# Mutational analysis of a nanobody designed against Lolium SUMO

The starting design is a 124-residue nanobody modelled on the small ubiquitin-related modifier (SUMO) of Lolium. Its CDR2 and adjoining framework run along a strand of the target, while CDR3 reaches a neighboring helix. All structures and binding effects described here are computed; none is measured.

Target: MSGVTSGGGGGDGRMNVKVKGQDGEEVFFRVKGSTRLKKLMNAYCDHKSMRANSFVFLFDGHRINGEQTPGELEMEEGDTIAAMLPQTGG

Starting design: QVQLVESGGGLVQPGGSLRLSCAASGFTISRTNTGWFRQDPGKEREFVAALWYDGDLEAYADSVKGRFTISRDNAKNTLYLQMNNPKPEDTAVYYCARSKVGSGGELYGGELYWGQGTQVTVSS

A model of the two together, with the target as the first chain:
């Protein structure tokens, strides 16, 4: 059971996915195709100093939810997720 | 008590490389989300890179993507930033940071534990 588990990247086939906000800022993530997108979504919220669920995330024009994975969405290397503030009044 | 001590900064030529270290004490680095930020004098602190506690996610600012790599050595309780192909605009004081909360709200709420920083200067 001696697996090599290290924090930080490696040559394990992860893909680069970027998140682009309405302000034009992009954050690049390295994720596995099997990583639940909620981790990326929460990370983006934290980066913007906002609480979880502060943004609506879109891929290919469709809202994604946190239980989906890059593999399930058939994302490719370098794909973009758009982060949008909700249009509700509060 | 939580302590983060950065080292490894200095003068580097464009196109060279430099590795920053952040020695952590008072907590186990592999149980928290950690990252690197940088700041020019008179400007706001800028996100550089982050590494999630379980190693499943890394994040990078656009300005350093493909050039800098975040990593850690759990046995040494140390976070690293490998800076390849640095550019003059990478000149800054680099800070190691730890979120105050575990998983979930990484780099949460603007309240982080910070180190004292290490200066990196990329000369022309």

Numbering is sequential along each chain rather than following an antibody scheme, and residues belong to the binder unless assigned to the target. Glu58 and Tyr60 pair through their backbones with target Arg30 and Phe28. Trp52 and Leu57 pack against the target's helix, and Asp54, Asp56 and Glu58 meet basic target side chains. CDR3 gathers around target Asp46. Each variant is built on, and compared with, the best design so far, called the working design.

Variant 1 has serine in place of Gly105, a CDR3 residue with no stable target contact. The complex is predicted to be about as tight as that of the working design. The serine also finds no partner, which probably explains its neutrality, and it is not kept.

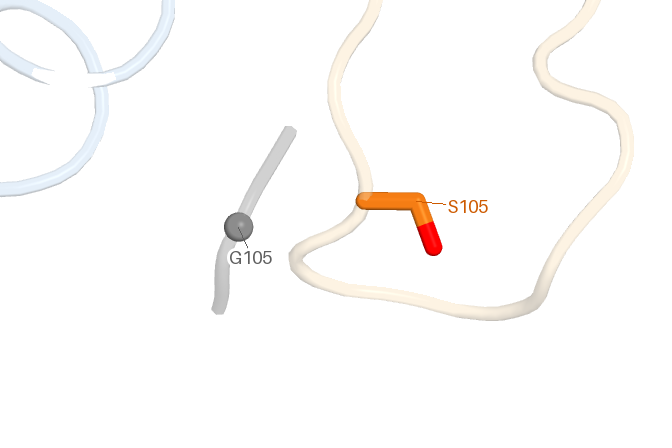
Serine in place of Gly105, with no target residue near enough to draw; close-ups show the old side chain in gray, the new in orange and target residues in blue. Here and below, any dashes link polar atoms that lie close in one sampled model; the discussion ignores those that don't recur across predictions.

Variant 2 has arginine in place of Leu51 in CDR2 and leucine in place of Gly109 in CDR3. Leu51 makes no lasting contact, and Gly109 only grazes target Asp46. Predicted binding is preserved. Leu109 forms a backbone hydrogen bond to target Asp46 and packs against target Ser49, while Arg51 brings positive charge near target Arg14. The effects may cancel, or both may be small. Neither mutation is retained.

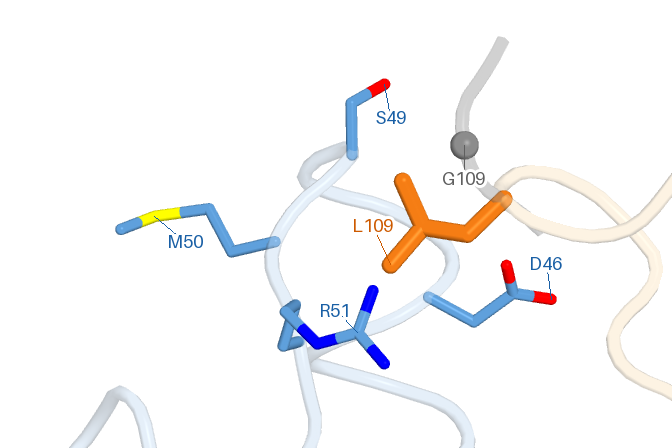
Leucine in place of Gly109, with target Asp46, Ser49, Met50 and Arg51.

Variant 3 has methionine in place of Leu57 and glutamate in place of Gly104. Leu57, in CDR2, rests against target Phe29, Val31 and Lys39; Gly104, in CDR3, has no steady partner. Carrying both, the binder is predicted to bind better and becomes the working design. Met57 keeps those contacts and also reaches target Leu40, and Asp56 gains a hydrogen bond to target Thr35. Glu104 stays unengaged. The longer, flexible methionine plausibly fits deeper between strand and helix, although its effect is not isolated.

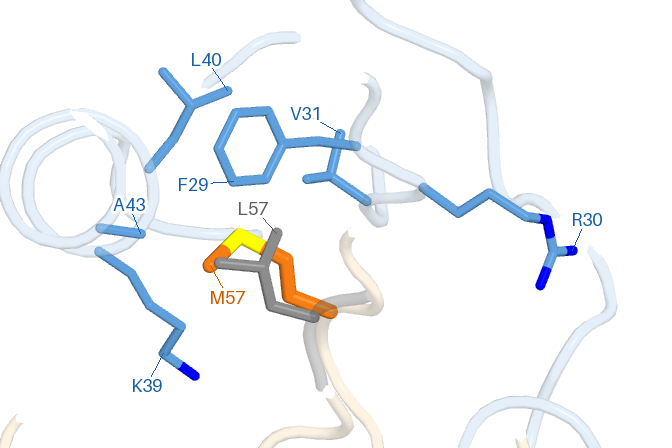
Methionine in place of Leu57, with target Phe29, Arg30, Val31, Lys39, Leu40 and Ala43.

Variant 4 has tyrosine in place of Glu106, which lies against target Asp46 despite their like charges. Computationally, it binds comparably to the working design and is set aside. Tyr106 keeps the packing without the charge conflict, while Asp56 gains packing on target Lys32 but loses its bond to target Thr35. The repulsion may cost little at an exposed loop.

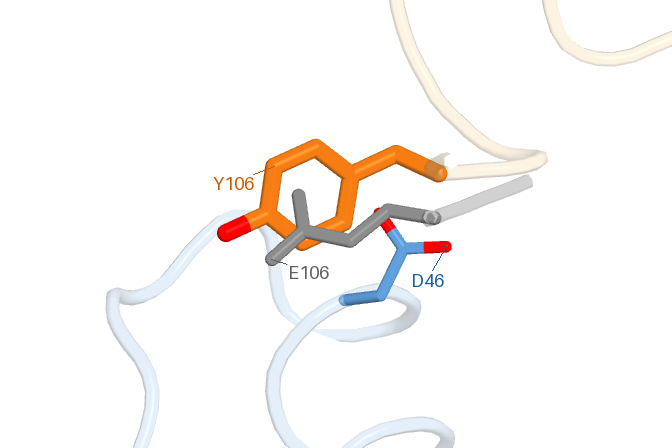
Tyrosine in place of Glu106, beside target Asp46.

Variant 5 has tryptophan in place of the non-contacting Leu51 and threonine in place of Asp54, which forms a salt bridge with target Lys39. The complex is predicted to be less tight, so both are dropped. Thr54 offers the lysine only a hydrogen bond, and Trp51 finds no partner. The binder shifts, and Asp56 trades its salt bridge with target Lys32 for other contacts. Either the lost charge or the added bulk could be responsible.

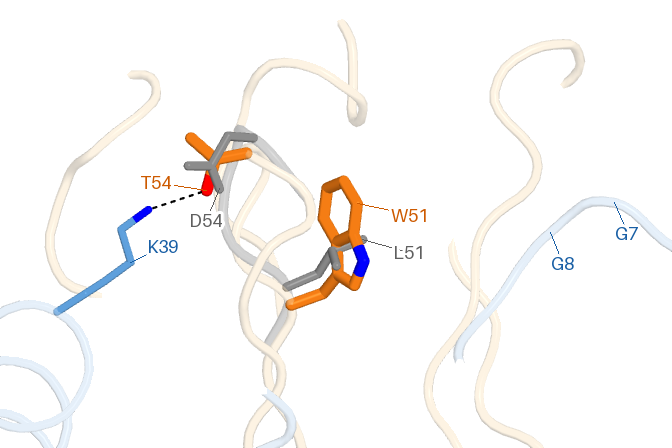
Threonine in place of Asp54 and tryptophan in place of Leu51, with target Gly7, Gly8 and Lys39.

Variant 6 has glutamate in place of Trp52 and alanine in place of Asp56. Trp52 covers target Lys39 and Ala43, and Asp56 bridges target Lys32 and Lys39 while hydrogen-bonding to target Thr35. Predicted binding is impaired, and the pair is discarded. Glu52 forms a salt bridge with target Lys39, but Ala56 merely brushes its neighbors and the pose moves. One new ion pair apparently cannot replace both the aromatic packing and the aspartate's network.

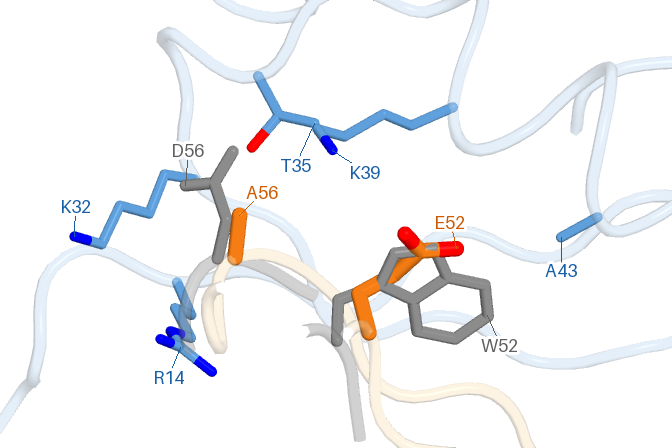
Alanine in place of Asp56 and glutamate in place of Trp52, with target Arg14, Lys32, Thr35, Lys39 and Ala43.

Variant 7 has asparagine in place of Glu58 and histidine in place of Gly109. Glu58 holds target Arg30 by backbone pairing, packing and a salt bridge, whereas Gly109 just skims target Asp46. The binder is expected to bind worse, and neither mutation is kept. Asn58 retains only the backbone pairing. His109 makes the same contacts as the leucine of variant 2, so the lost glutamate is the likelier cause.

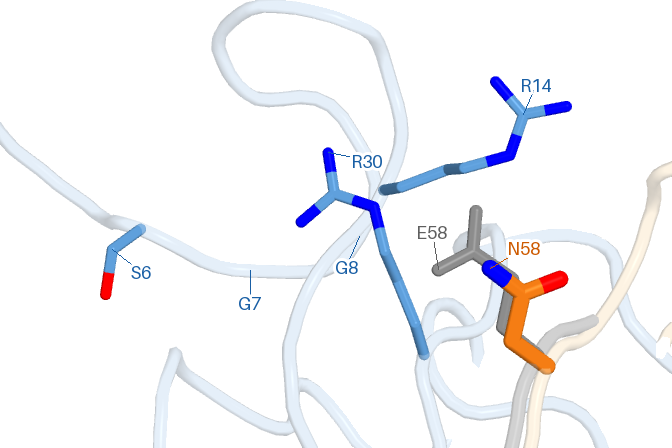
Asparagine in place of Glu58, with target Ser6, Gly7, Gly8, Arg14 and Arg30.

Variant 8 has lysine in place of Glu58, the partner of target Arg30, as its only mutation. Computationally, it binds far less favorably and is rejected. The backbone pairing survives, but the salt bridge is gone and Lys58 sits near the like charge of target Arg14. The binder is displaced, and Asp56 loses its bridge to target Lys32. With variant 7, this suggests that the two arginines favor an acid and repel a base.

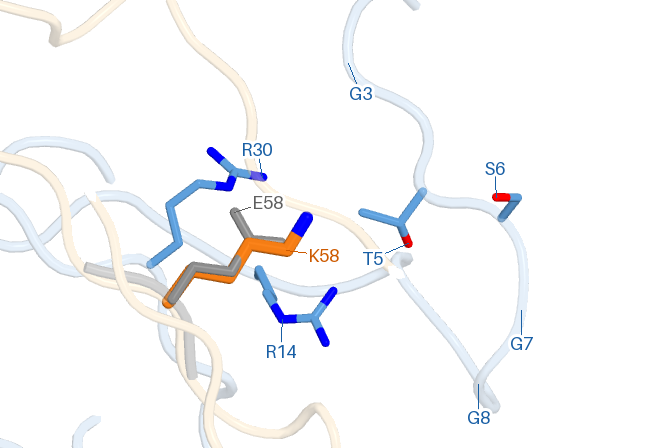
Lysine in place of Glu58, with target Arg14, Arg30 and nearby N-terminal residues.

Variant 9 has valine in place of Met57 and threonine in place of Tyr108. Met57 reaches as far as target Leu40; Tyr108, in CDR3, packs against target Asp46 and His47 and bonds to the former through the backbone. The complex is predicted to be weaker, and both mutations are dropped. Val57 falls short of target Leu40, Thr108 no longer covers target His47, and the binder shifts, losing the bond from Asp56 to target Thr35. Reduced packing at either site could explain the result.

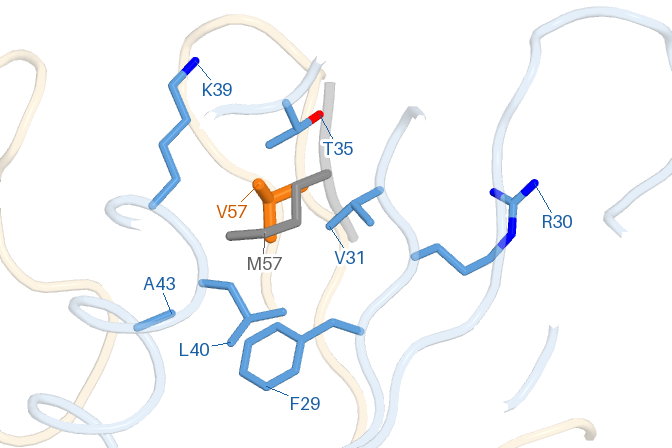
Valine in place of Met57, with target Phe29, Val31, Lys39, Leu40 and their neighbors.

Variant 10 has glycine in place of Asp56, the partner of target Lys32, Thr35 and Lys39. Predicted binding is impaired, so the aspartate stays. Gly56 makes only glancing contacts. This single mutation indicates that the side chain matters, probably for its charge, though glycine may also loosen the loop.

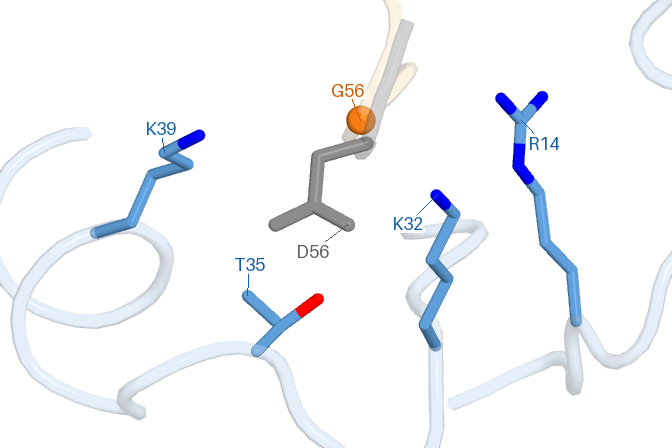
Glycine in place of Asp56, with target Arg14, Lys32, Thr35 and Lys39.

Variant 11 has arginine in place of Met57, which nests among target Phe29, Val31, Lys39 and Leu40, and alanine in place of the lightly contacting Gly109. The binder is predicted to bind far worse, and the pair is discarded. No reliable binding arrangement emerges, so new contacts cannot be assigned. Since position 109 accepts leucine in variant 2, the likely cause is a positive charge entering a largely nonpolar site beside a lysine.

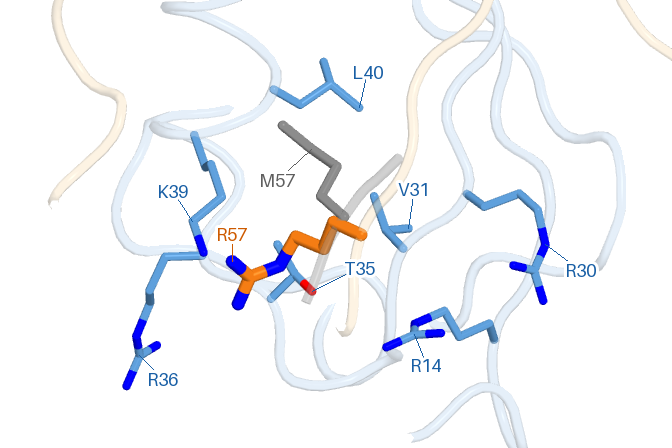
Arginine in place of Met57, overlaid on the earlier design's pose, with target Val31, Lys39, Leu40 and their neighbors.

Variant 12 has threonine in place of Asp56, which bridges the two target lysines, and isoleucine in place of Leu107, which forms a backbone hydrogen bond to target Asp46. Computationally, it binds unfavorably relative to the working design and is not adopted. Ile107 keeps that bond. In a shifted pose, Thr56 hydrogen-bonds to target Lys32, Thr35 and Lys39, the first two through the backbone. Neutral hydrogen bonds seem a poor substitute for the aspartate's charge.

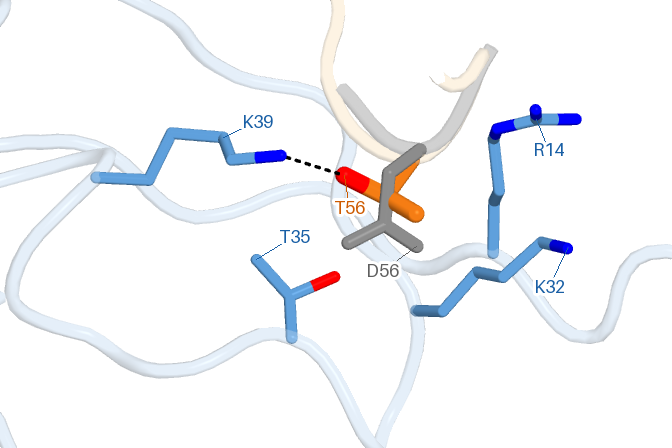
Threonine in place of Asp56, with target Arg14, Lys32, Thr35 and Lys39.

Variant 13 has leucine in place of Asp54, which pairs with target Lys39, and isoleucine in place of Tyr108, which lies against target Asp46 and His47. The complex is predicted to be about as tight, and the working design stands. Leu54 scarcely meets the lysine, and Ile108 keeps only the contacts with target Asp46. Asp56 gains packing on target Lys39 but loses its bridge to target Lys32 and bond to target Thr35. Such tolerance is not explained by the contacts, but it points toward Trp51 and Val57 as the costlier mutations in variants 5 and 9.

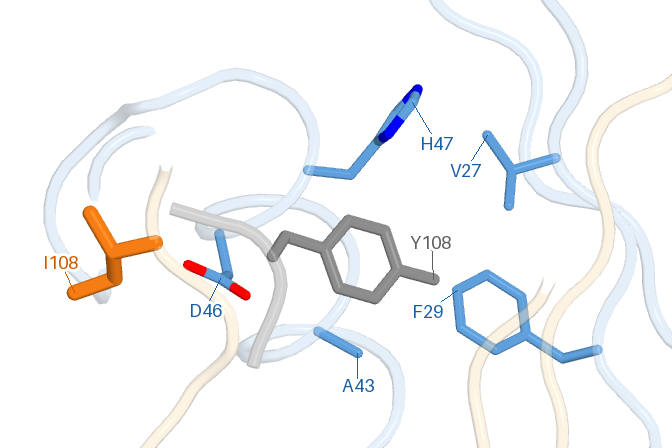
Isoleucine in place of Tyr108, with target Val27, Phe29, Ala43, Asp46 and His47.

Variant 14 has threonine in place of Leu107, whose contact is a backbone hydrogen bond to target Asp46. Predicted binding is improved, and this becomes the working design. Thr107 hardly meets that aspartate, Glu106 stops packing on it, and Asp56 loses its bond to target Thr35. These contacts do not account for the gain; a smaller polar residue may simply suit the loop.

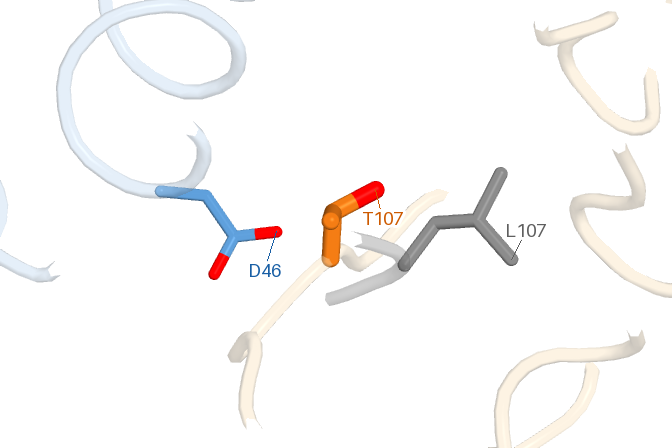
Threonine in place of Leu107 beside target Asp46, with the previous binder overlaid on the variant's pose.

Variant 15 has glutamate in place of Asp54, a salt-bridge partner of target Lys39, and phenylalanine in place of Val101, a CDR3 residue without stable target contact. The binder is predicted to bind better, and both mutations enter the working design. Glu54 keeps the bridge, and Phe101 remains unengaged. Asp56 regains its bond to target Thr35 but loses its bridge to target Lys32, and Glu58 loses packing on target Arg30. The longer acid may reach its lysine more easily, or the phenylalanine may steady CDR3; the two cannot be separated.

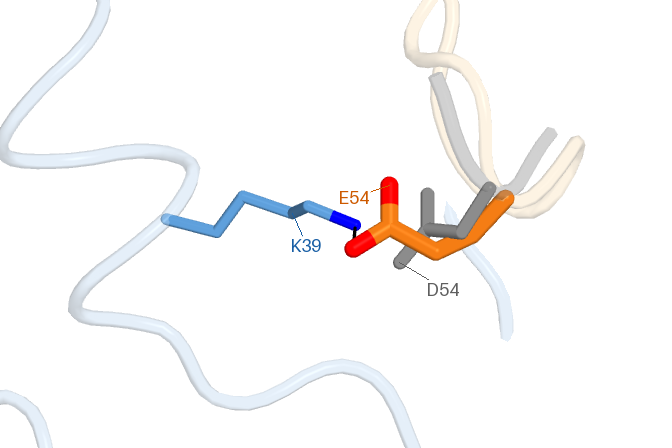
Glutamate in place of Asp54, beside target Lys39.

Variant 16 has tyrosine in place of Asp56, which now packs and pairs backbones with target Lys32, hydrogen-bonds to target Thr35 and bridges target Lys39. Computationally, it binds less favorably and is rejected. Tyr56 only packs against target Lys39, which loses its contacts with Trp52 and Glu54, although Glu58 regains packing on target Arg30. The ring appears to crowd the site while, like every other replacement here, removing its negative charge.

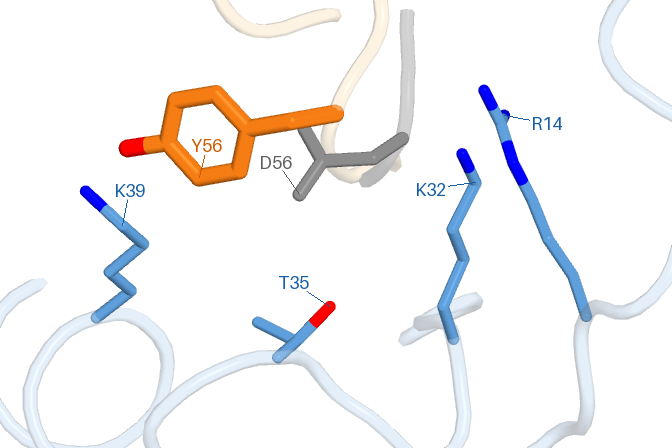
Tyrosine in place of Asp56, with target Arg14, Lys32, Thr35 and Lys39.

Variant 17 has asparagine in place of Gly110, a CDR3 residue that brushes target Asp46. The complex is predicted to be about as tight as that of the working design, so the glycine stays. Asn110 holds no steady contact, consistent with a peripheral position.

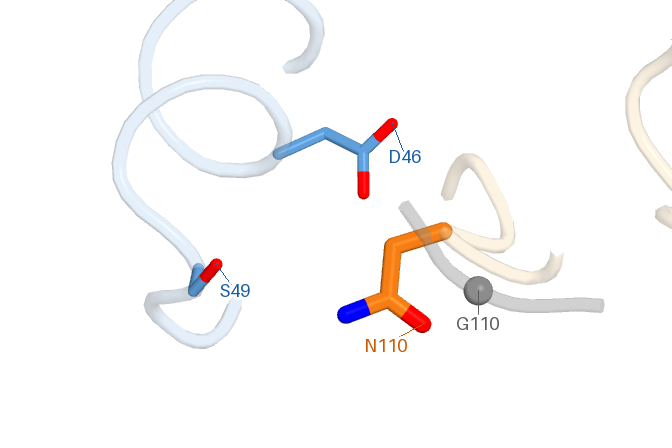
Asparagine in place of Gly110, with target Asp46 and Ser49.

The best design overall is variant 15, which carries Glu54, Met57, Phe101, Glu104 and Thr107. It is predicted to bind far better than the starting design, with a confidently modelled interface.

Final design: QVQLVESGGGLVQPGGSLRLSCAASGFTISRTNTGWFRQDPGKEREFVAALWYEGDMEAYADSVKGRFTISRDNAKNTLYLQMNNPKPEDTAVYYCARSKFGSEGETYGGELYWGQGTQVTVSS

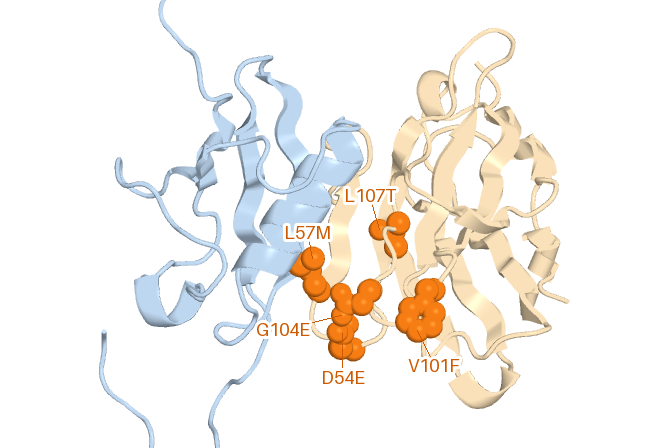
The final complex, with the target in pale blue, the binder in pale orange and side chains that differ from the start as orange spheres.

Against this target, the predictions favor a CDR2 that pairs with the exposed strand and sets acids around a nonpolar anchor. Position 57 suits a long, uncharged side chain such as methionine, reaching target Phe29, Val31 and Leu40, with Trp52 alongside on target Lys39 and Ala43. Position 56 favors aspartate, whose bridge to target Lys39 persists while its other contacts vary. Position 58 favors glutamate, which in the final model bridges target Arg14 and Arg30. Glutamate at 54 fits, though an acid there appears dispensable. CDR3 is more permissive around target Asp46: threonine is favored at 107, but added contacts at 109 and charge relief at 106 show no predicted benefit. The main things to avoid are positive charge at 57 or 58, loss of the acid at 56 or 58, and probably a short side chain at 57.